# Fitting a minibinder to a DUF3168 protein, mutation by mutation

A tryptophan offers its broad ring from a strand of our target, a DUF3168 domain-containing protein from a Chloroflexota bacterium. Charged residues and a glycine-rich loop share the site, which faces an 83-residue helical minibinder. Every structure and binding effect here is computed rather than measured.

Target sequence: MAEAIGEAKRGLAAALASIEGLRVYDYEPDGVHEFPAAIVRLESREPVETLGGGAVRGSMRVEVLAPITDARQADETLGAFLEPQGALSIEAAATADRTWGGTVDDARLVRVDNIGKRKVGGVQCLGADFCFWFVRGE

Starting binder: QRQDADDPLDYAAFVMDAEIRILARRGGRRERRILARVQRQFDRFNALYQAHPNDRRIQRRFRRRLQRWARILAALNRRIRRR

Each mutant is compared with the current lead, the best design so far. Mutated residues are always the binder's, and the partners they touch are the target's.

## A5L

Problem: Ala5, in helix 1, rests against Arg111. Is A5L likely to hurt the interaction?

Solution: Yes, binding is predicted to suffer. Leucine only grazes Val110 and Trp133, so its bulk seems to buy little. Binder Asp6 gains a salt bridge to Arg111, while binder Asn77 stops packing against Thr50.

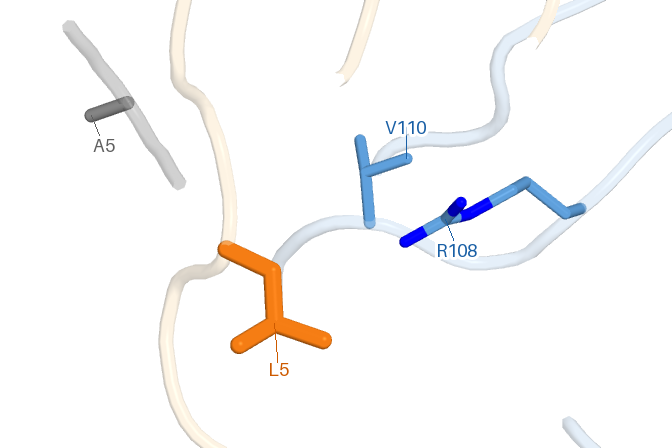
A5L near target Arg108 and Val110, with the old binder overlaid on the new pose (old side chain gray, new orange, target blue). Throughout, dashed lines are the polar contacts of just the one model drawn; a bond that most other predictions lack is treated as absent in the text.

## E19A+N77A

Problem: Glu19 in helix 2 pairs with Arg57 and hydrogen-bonds to Thr50. Asn77 in helix 4 hydrogen-bonds to the Thr50 and Leu51 backbone, and both lean on Leu51. Is E19A+N77A positive, negative or null for affinity?

Solution: Strongly negative, the prediction says, and no reliable pose emerges. Losing these polar links probably releases the target's loop, though neither mutation can be blamed individually.

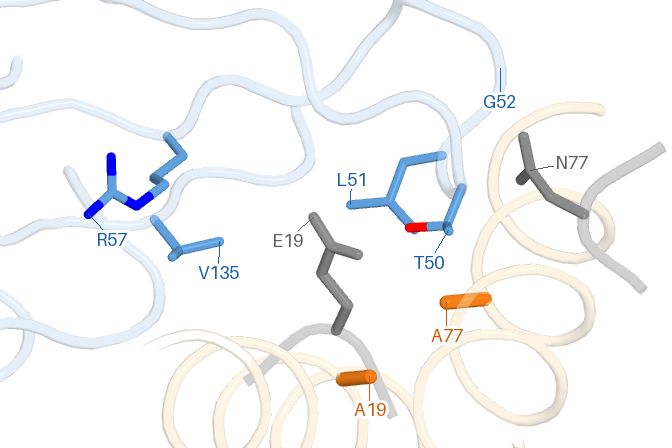
E19A+N77A near target Thr50, Leu51 and Arg57.

## Y11E

Problem: Tyr11, in helix 2, lies against Glu46 and Trp133. Does Y11E make the binder less effective?

Solution: No, it is modelled as more effective and becomes the current lead. Glutamate keeps the Trp133 contact. Binder Glu19 trades its Arg57 salt bridge for packing on Val48, among other shifts. An acid may suit the neighbourhood of positive Arg57, although Glu11 forms no salt bridge in this model.

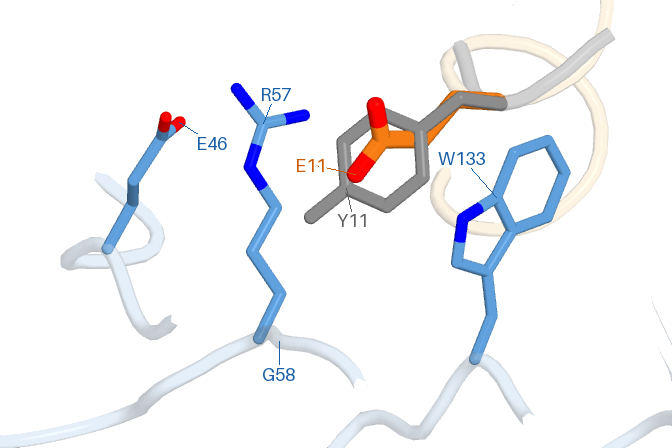
Y11E among target Glu46, Arg57 and Trp133.

## L23K

Problem: Leu23, in helix 2, meets Leu51 on the target's loop. Is L23K favourable for binding?

Solution: No, it is predicted to be very unfavourable. Lysine hydrogen-bonds to the Gly53 backbone instead, and binder Glu19 stops packing against Val48 and Thr50. One polar bond apparently cannot replace a hydrophobic leucine pairing.

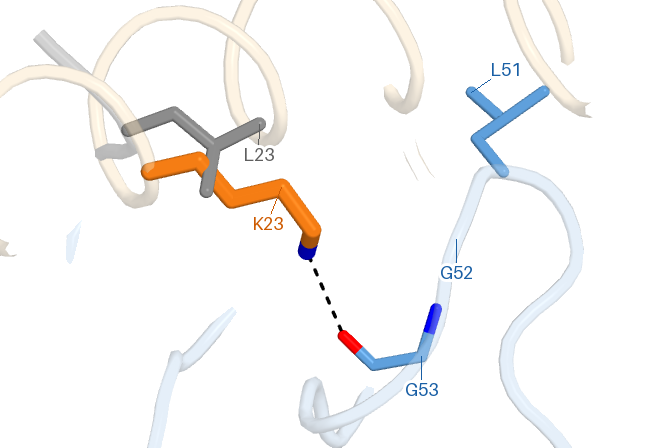
L23K near target Leu51, Gly52 and Gly53.

## E11R

Problem: Glu11 touches Trp133. True or false: E11R changes binding very little.

Solution: False; predicted binding deteriorates. Arginine still reaches Trp133 but brings positive charge close to Arg57. Repulsion is the likely cost, consistent with glutamate's advantage here.

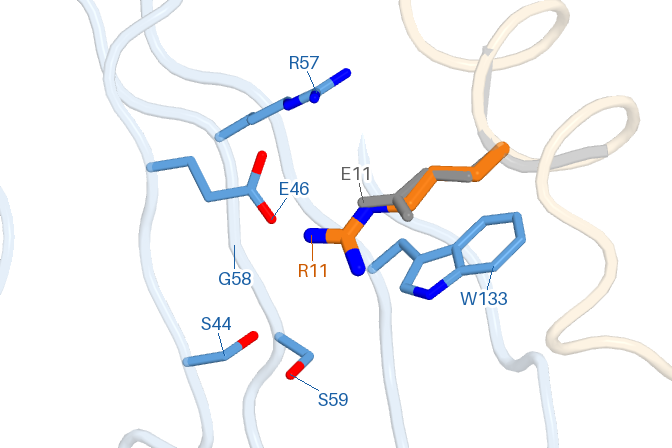
E11R near target Glu46, Arg57 and Trp133.

## A74G

Problem: Ala74, in helix 4, just brushes Thr50. Does A74G strengthen or weaken binding?

Solution: Neither; predicted binding stays about the same, and the lead is unchanged. Glycine brushes Thr50 too, suggesting the methyl group contributes little.

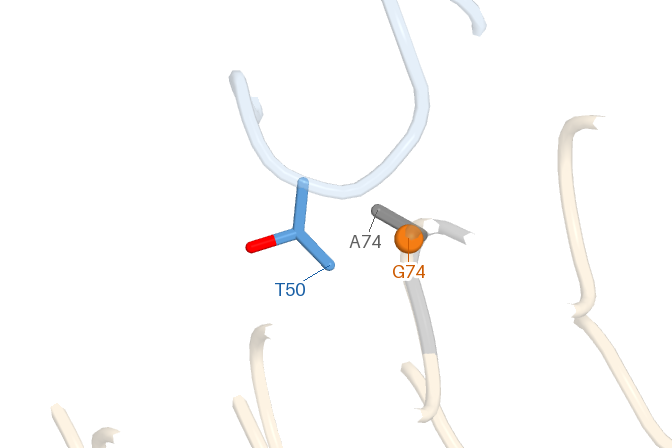
A74G beside target Thr50.

## A5S+F14I

Problem: Ala5 now touches Val110. Phe14, in helix 2, nestles among Asp106, Ala107, Arg108, Trp133, Phe134 and Val135. Is A5S+F14I likely to hurt?

Solution: Yes, badly, according to the model, which finds no dependable pose. Branched isoleucine may fail to fill the space of a flat ring, but the serine's share cannot be separated out.

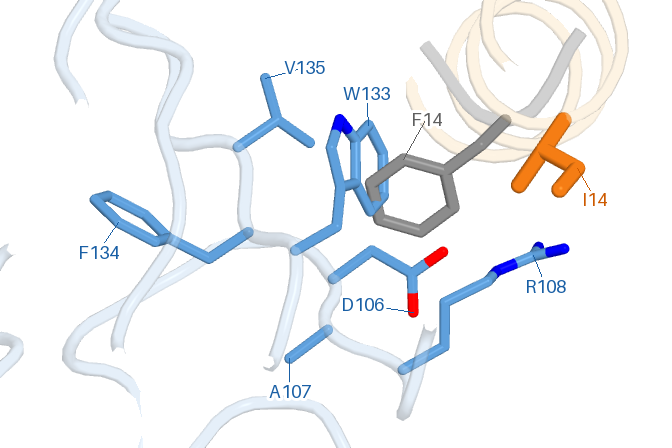
F14I near target Asp106, Arg108, Trp133 and Val135.

## A12E

Problem: Ala12, in helix 2, has no lasting target contact. How does A12E rate for affinity?

Solution: Positive, by prediction, and it joins Y11E in the current lead. Glu12 forms a salt bridge with Arg57, and binder Asp10 gains one with Arg108. The longer, acidic side chain plausibly exploits a charge that alanine cannot.

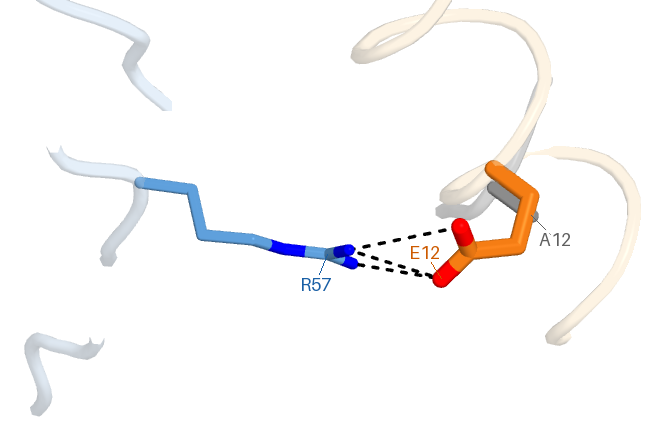
A12E beside target Arg57.

## N77L

Problem: Asn77 packs against Leu51 and hydrogen-bonds to its backbone. Does N77L make the binder less effective?

Solution: Yes, it is predicted to be less effective. Leucine preserves the packing but has no amide for the hydrogen bond, which probably helps position the loop. Binder Arg26 also loses its bond to the Gly54 backbone.

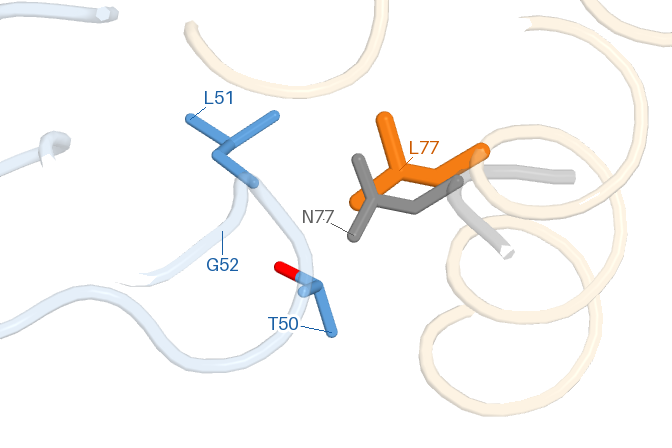
N77L near target Thr50, Leu51 and Gly52.

## L23K with Y11E+A12E in place

Problem: Leu23 still sits against Leu51. Is L23K favourable in this background?

Solution: No, the computed penalty is again large. Lysine now touches Leu51 and hydrogen-bonds to the Thr50 backbone, but binder Arg26 and Asn77 lose their bonds to the loop. Both lysine mutants suggest that charge here disturbs neighbouring contacts.

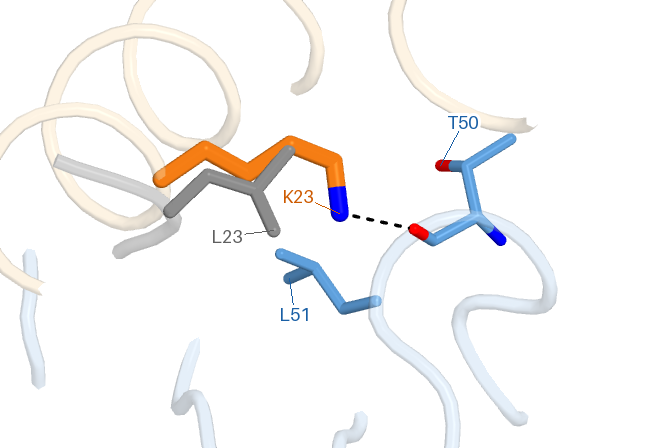
L23K near target Thr50 and Leu51.

## L73F

Problem: Leu73, in helix 4, rests on Thr50. True or false: L73F changes binding very little.

Solution: True, in the model, so leucine stays. The ring only skims Thr50. Binder Val15 gains contact with Val48 while binder Glu19 loses packing against the loop, changes that may roughly cancel.

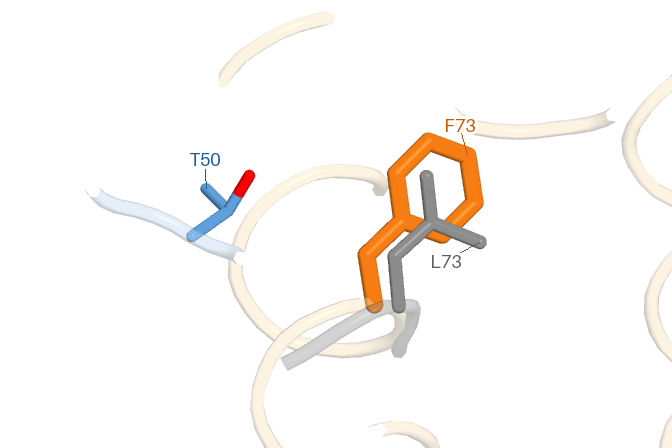
L73F beside target Thr50.

## R21Y

Problem: Arg21, in helix 2, forms a salt bridge with Asp106. Does R21Y strengthen or weaken binding?

Solution: It is predicted to weaken binding greatly, leaving no trustworthy pose. Tyrosine cannot supply the positive charge, which may also offset the repulsion between binder Asp17 and target Asp106.

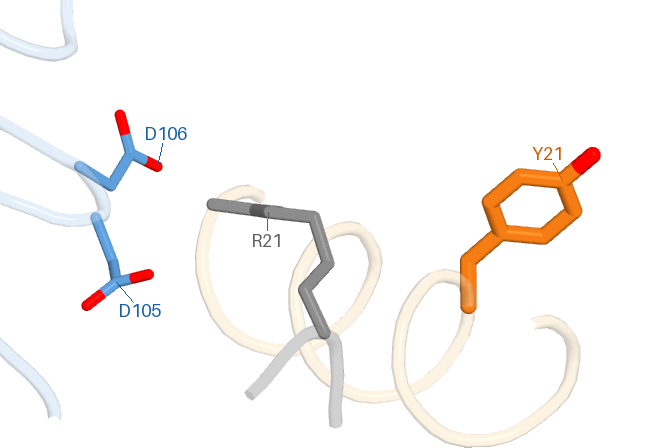
R21Y near target Asp105 and Asp106, with the mutant overlaid on the earlier pose.

## F14H

Problem: Phe14 spans the strand segments carrying Asp106 to Arg108 and Trp133 to Val135. Is F14H likely to hurt?

Solution: Yes, severely, in the prediction, and the pose becomes uncertain. This mutant isolates position 14. Histidine is aromatic but smaller and more polar, so the spot appears to need a large hydrophobic ring.

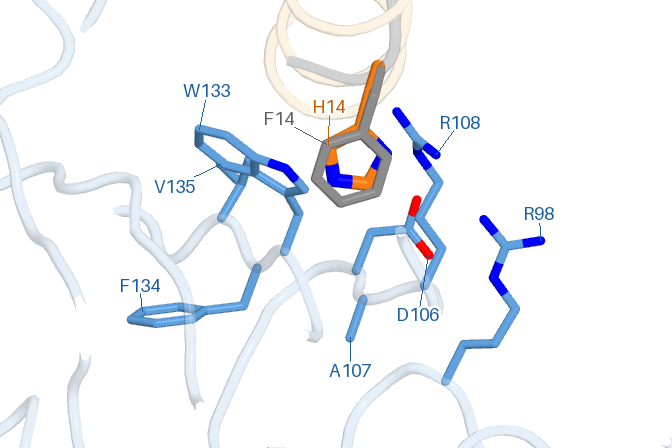
F14H among target Asp106, Arg108, Trp133 and Val135.

## E11F+F14V

Problem: Glu11 now pairs with Arg57 as well as touching Trp133, while Phe14 occupies its patch on the strands. How does E11F+F14V rate for affinity?

Solution: Strongly negative, by computation, with no convincing pose. A ring at 11 apparently cannot make up for a lost salt bridge and a smaller residue at 14, though their separate effects are unknown.

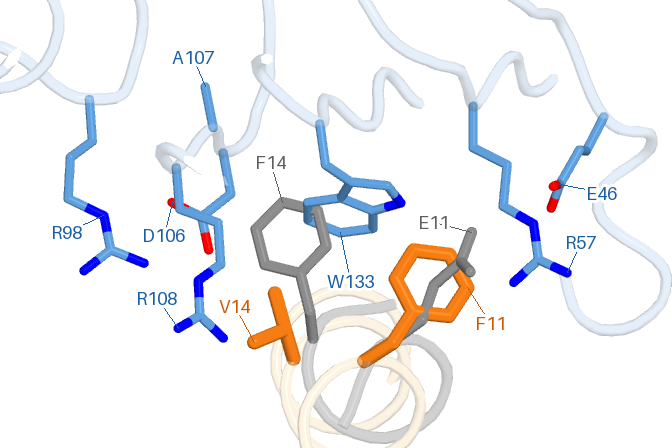
E11F+F14V near target Arg57, Arg108 and Trp133.

## D6Q

Problem: Asp6, in helix 1, has no persistent partner in the current lead. Does D6Q make the binder less effective?

Solution: No, it is modelled as about equally effective and is not kept. Glutamine finds no partner either. Binder Asp10 loses its Arg108 salt bridge, which may therefore be dispensable.

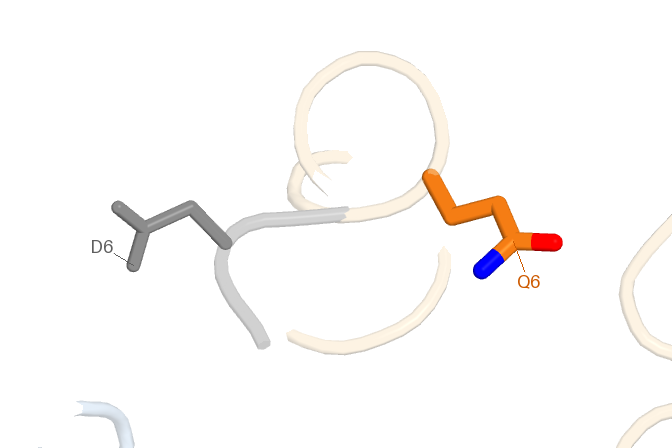
D6Q with the old binder overlaid on the new pose and no target residue close enough to draw.

## D4L+A70D

Problem: Asp4, in helix 1, makes no steady contact, and Ala70, in helix 4, grazes Thr50. Is D4L+A70D favourable?

Solution: Yes, it is predicted to be favourable, and both mutations enter the current lead. Leu4 finds no partner, while Asp70 packs against Thr50 and hydrogen-bonds to it as binder Glu19 gives up that bond. A carboxylate suits threonine's hydroxyl, but neither mutation is tested alone, so the credit stays with the pair.

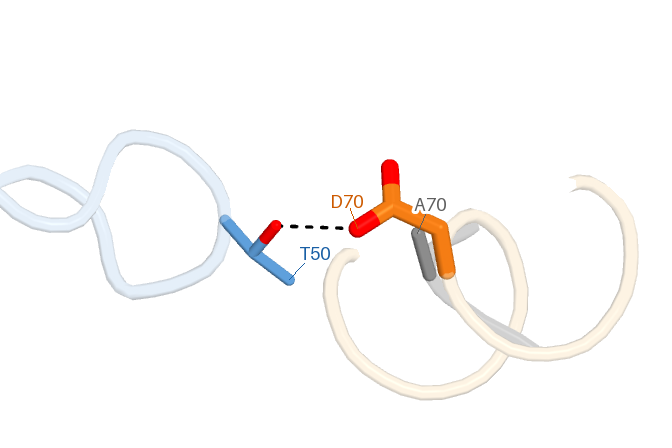
A70D beside target Thr50.

## Q1V

Problem: Gln1, at the binder's tip, has no regular target contact. True or false: Q1V changes binding very little.

Solution: True, as predicted binding holds level, and glutamine stays. Valine also lacks a partner, presumably because it lies outside the interface.

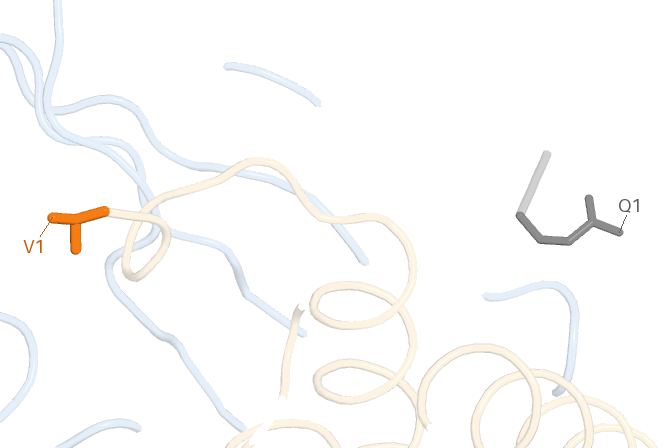
Q1V with the old binder overlaid on the new pose and no target residue close enough to draw.

## A5N

Problem: Ala5 no longer has a steady contact. Does A5N strengthen or weaken binding?

Solution: Neither; predicted binding is about the same, so alanine remains. Asparagine brushes Arg108, Val110 and Trp133. Binder Arg2 and Asp6 gain salt bridges to Glu91 and Arg111, and the contacts do not explain why these bring no benefit.

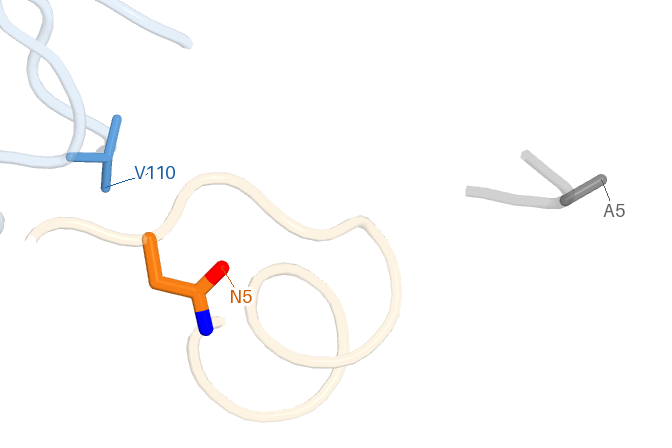
A5N near target Val110, with the old binder overlaid on the new pose.

## What this target wants

The best design carries D4L+Y11E+A12E+A70D. Its predicted binding is far better than the starting binder's, and its interface is modelled with confidence.

Final binder: QRQLADDPLDEEAFVMDAEIRILARRGGRRERRILARVQRQFDRFNALYQAHPNDRRIQRRFRRRLQRWDRILAALNRRIRRR

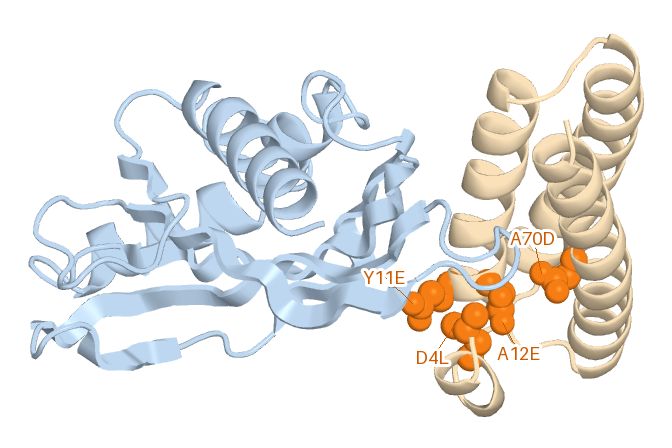
The final complex, with the target pale blue, the binder pale orange and the changed side chains as orange spheres.

The predictions favor a large hydrophobic ring at binder position 14, against the strands around target Trp133, and leucine at 23 against target Leu51. Binder Val15, Ala18 and Ile22 add nonpolar packing between them.

Around that core, they favor complementary charges. Binder Arg21 and Arg25 meet target Asp106 and Asp105, and acids at 11 and 12 suit the area near target Arg57, although only Glu11 holds that salt bridge in the final model. At the target's loop, binder Asn77 and Arg26 hydrogen-bond to the backbone, Asp70 bonds to Thr50, and Glu19 packs alongside.

The changes to avoid, by these predictions, are a smaller or polar residue at 14, positive charge at 11 or 23, losing the charge at 21, and removing the hydrogen-bonding side chain at 77. The single mutations tried in the binder's first few residues offer no predicted gain.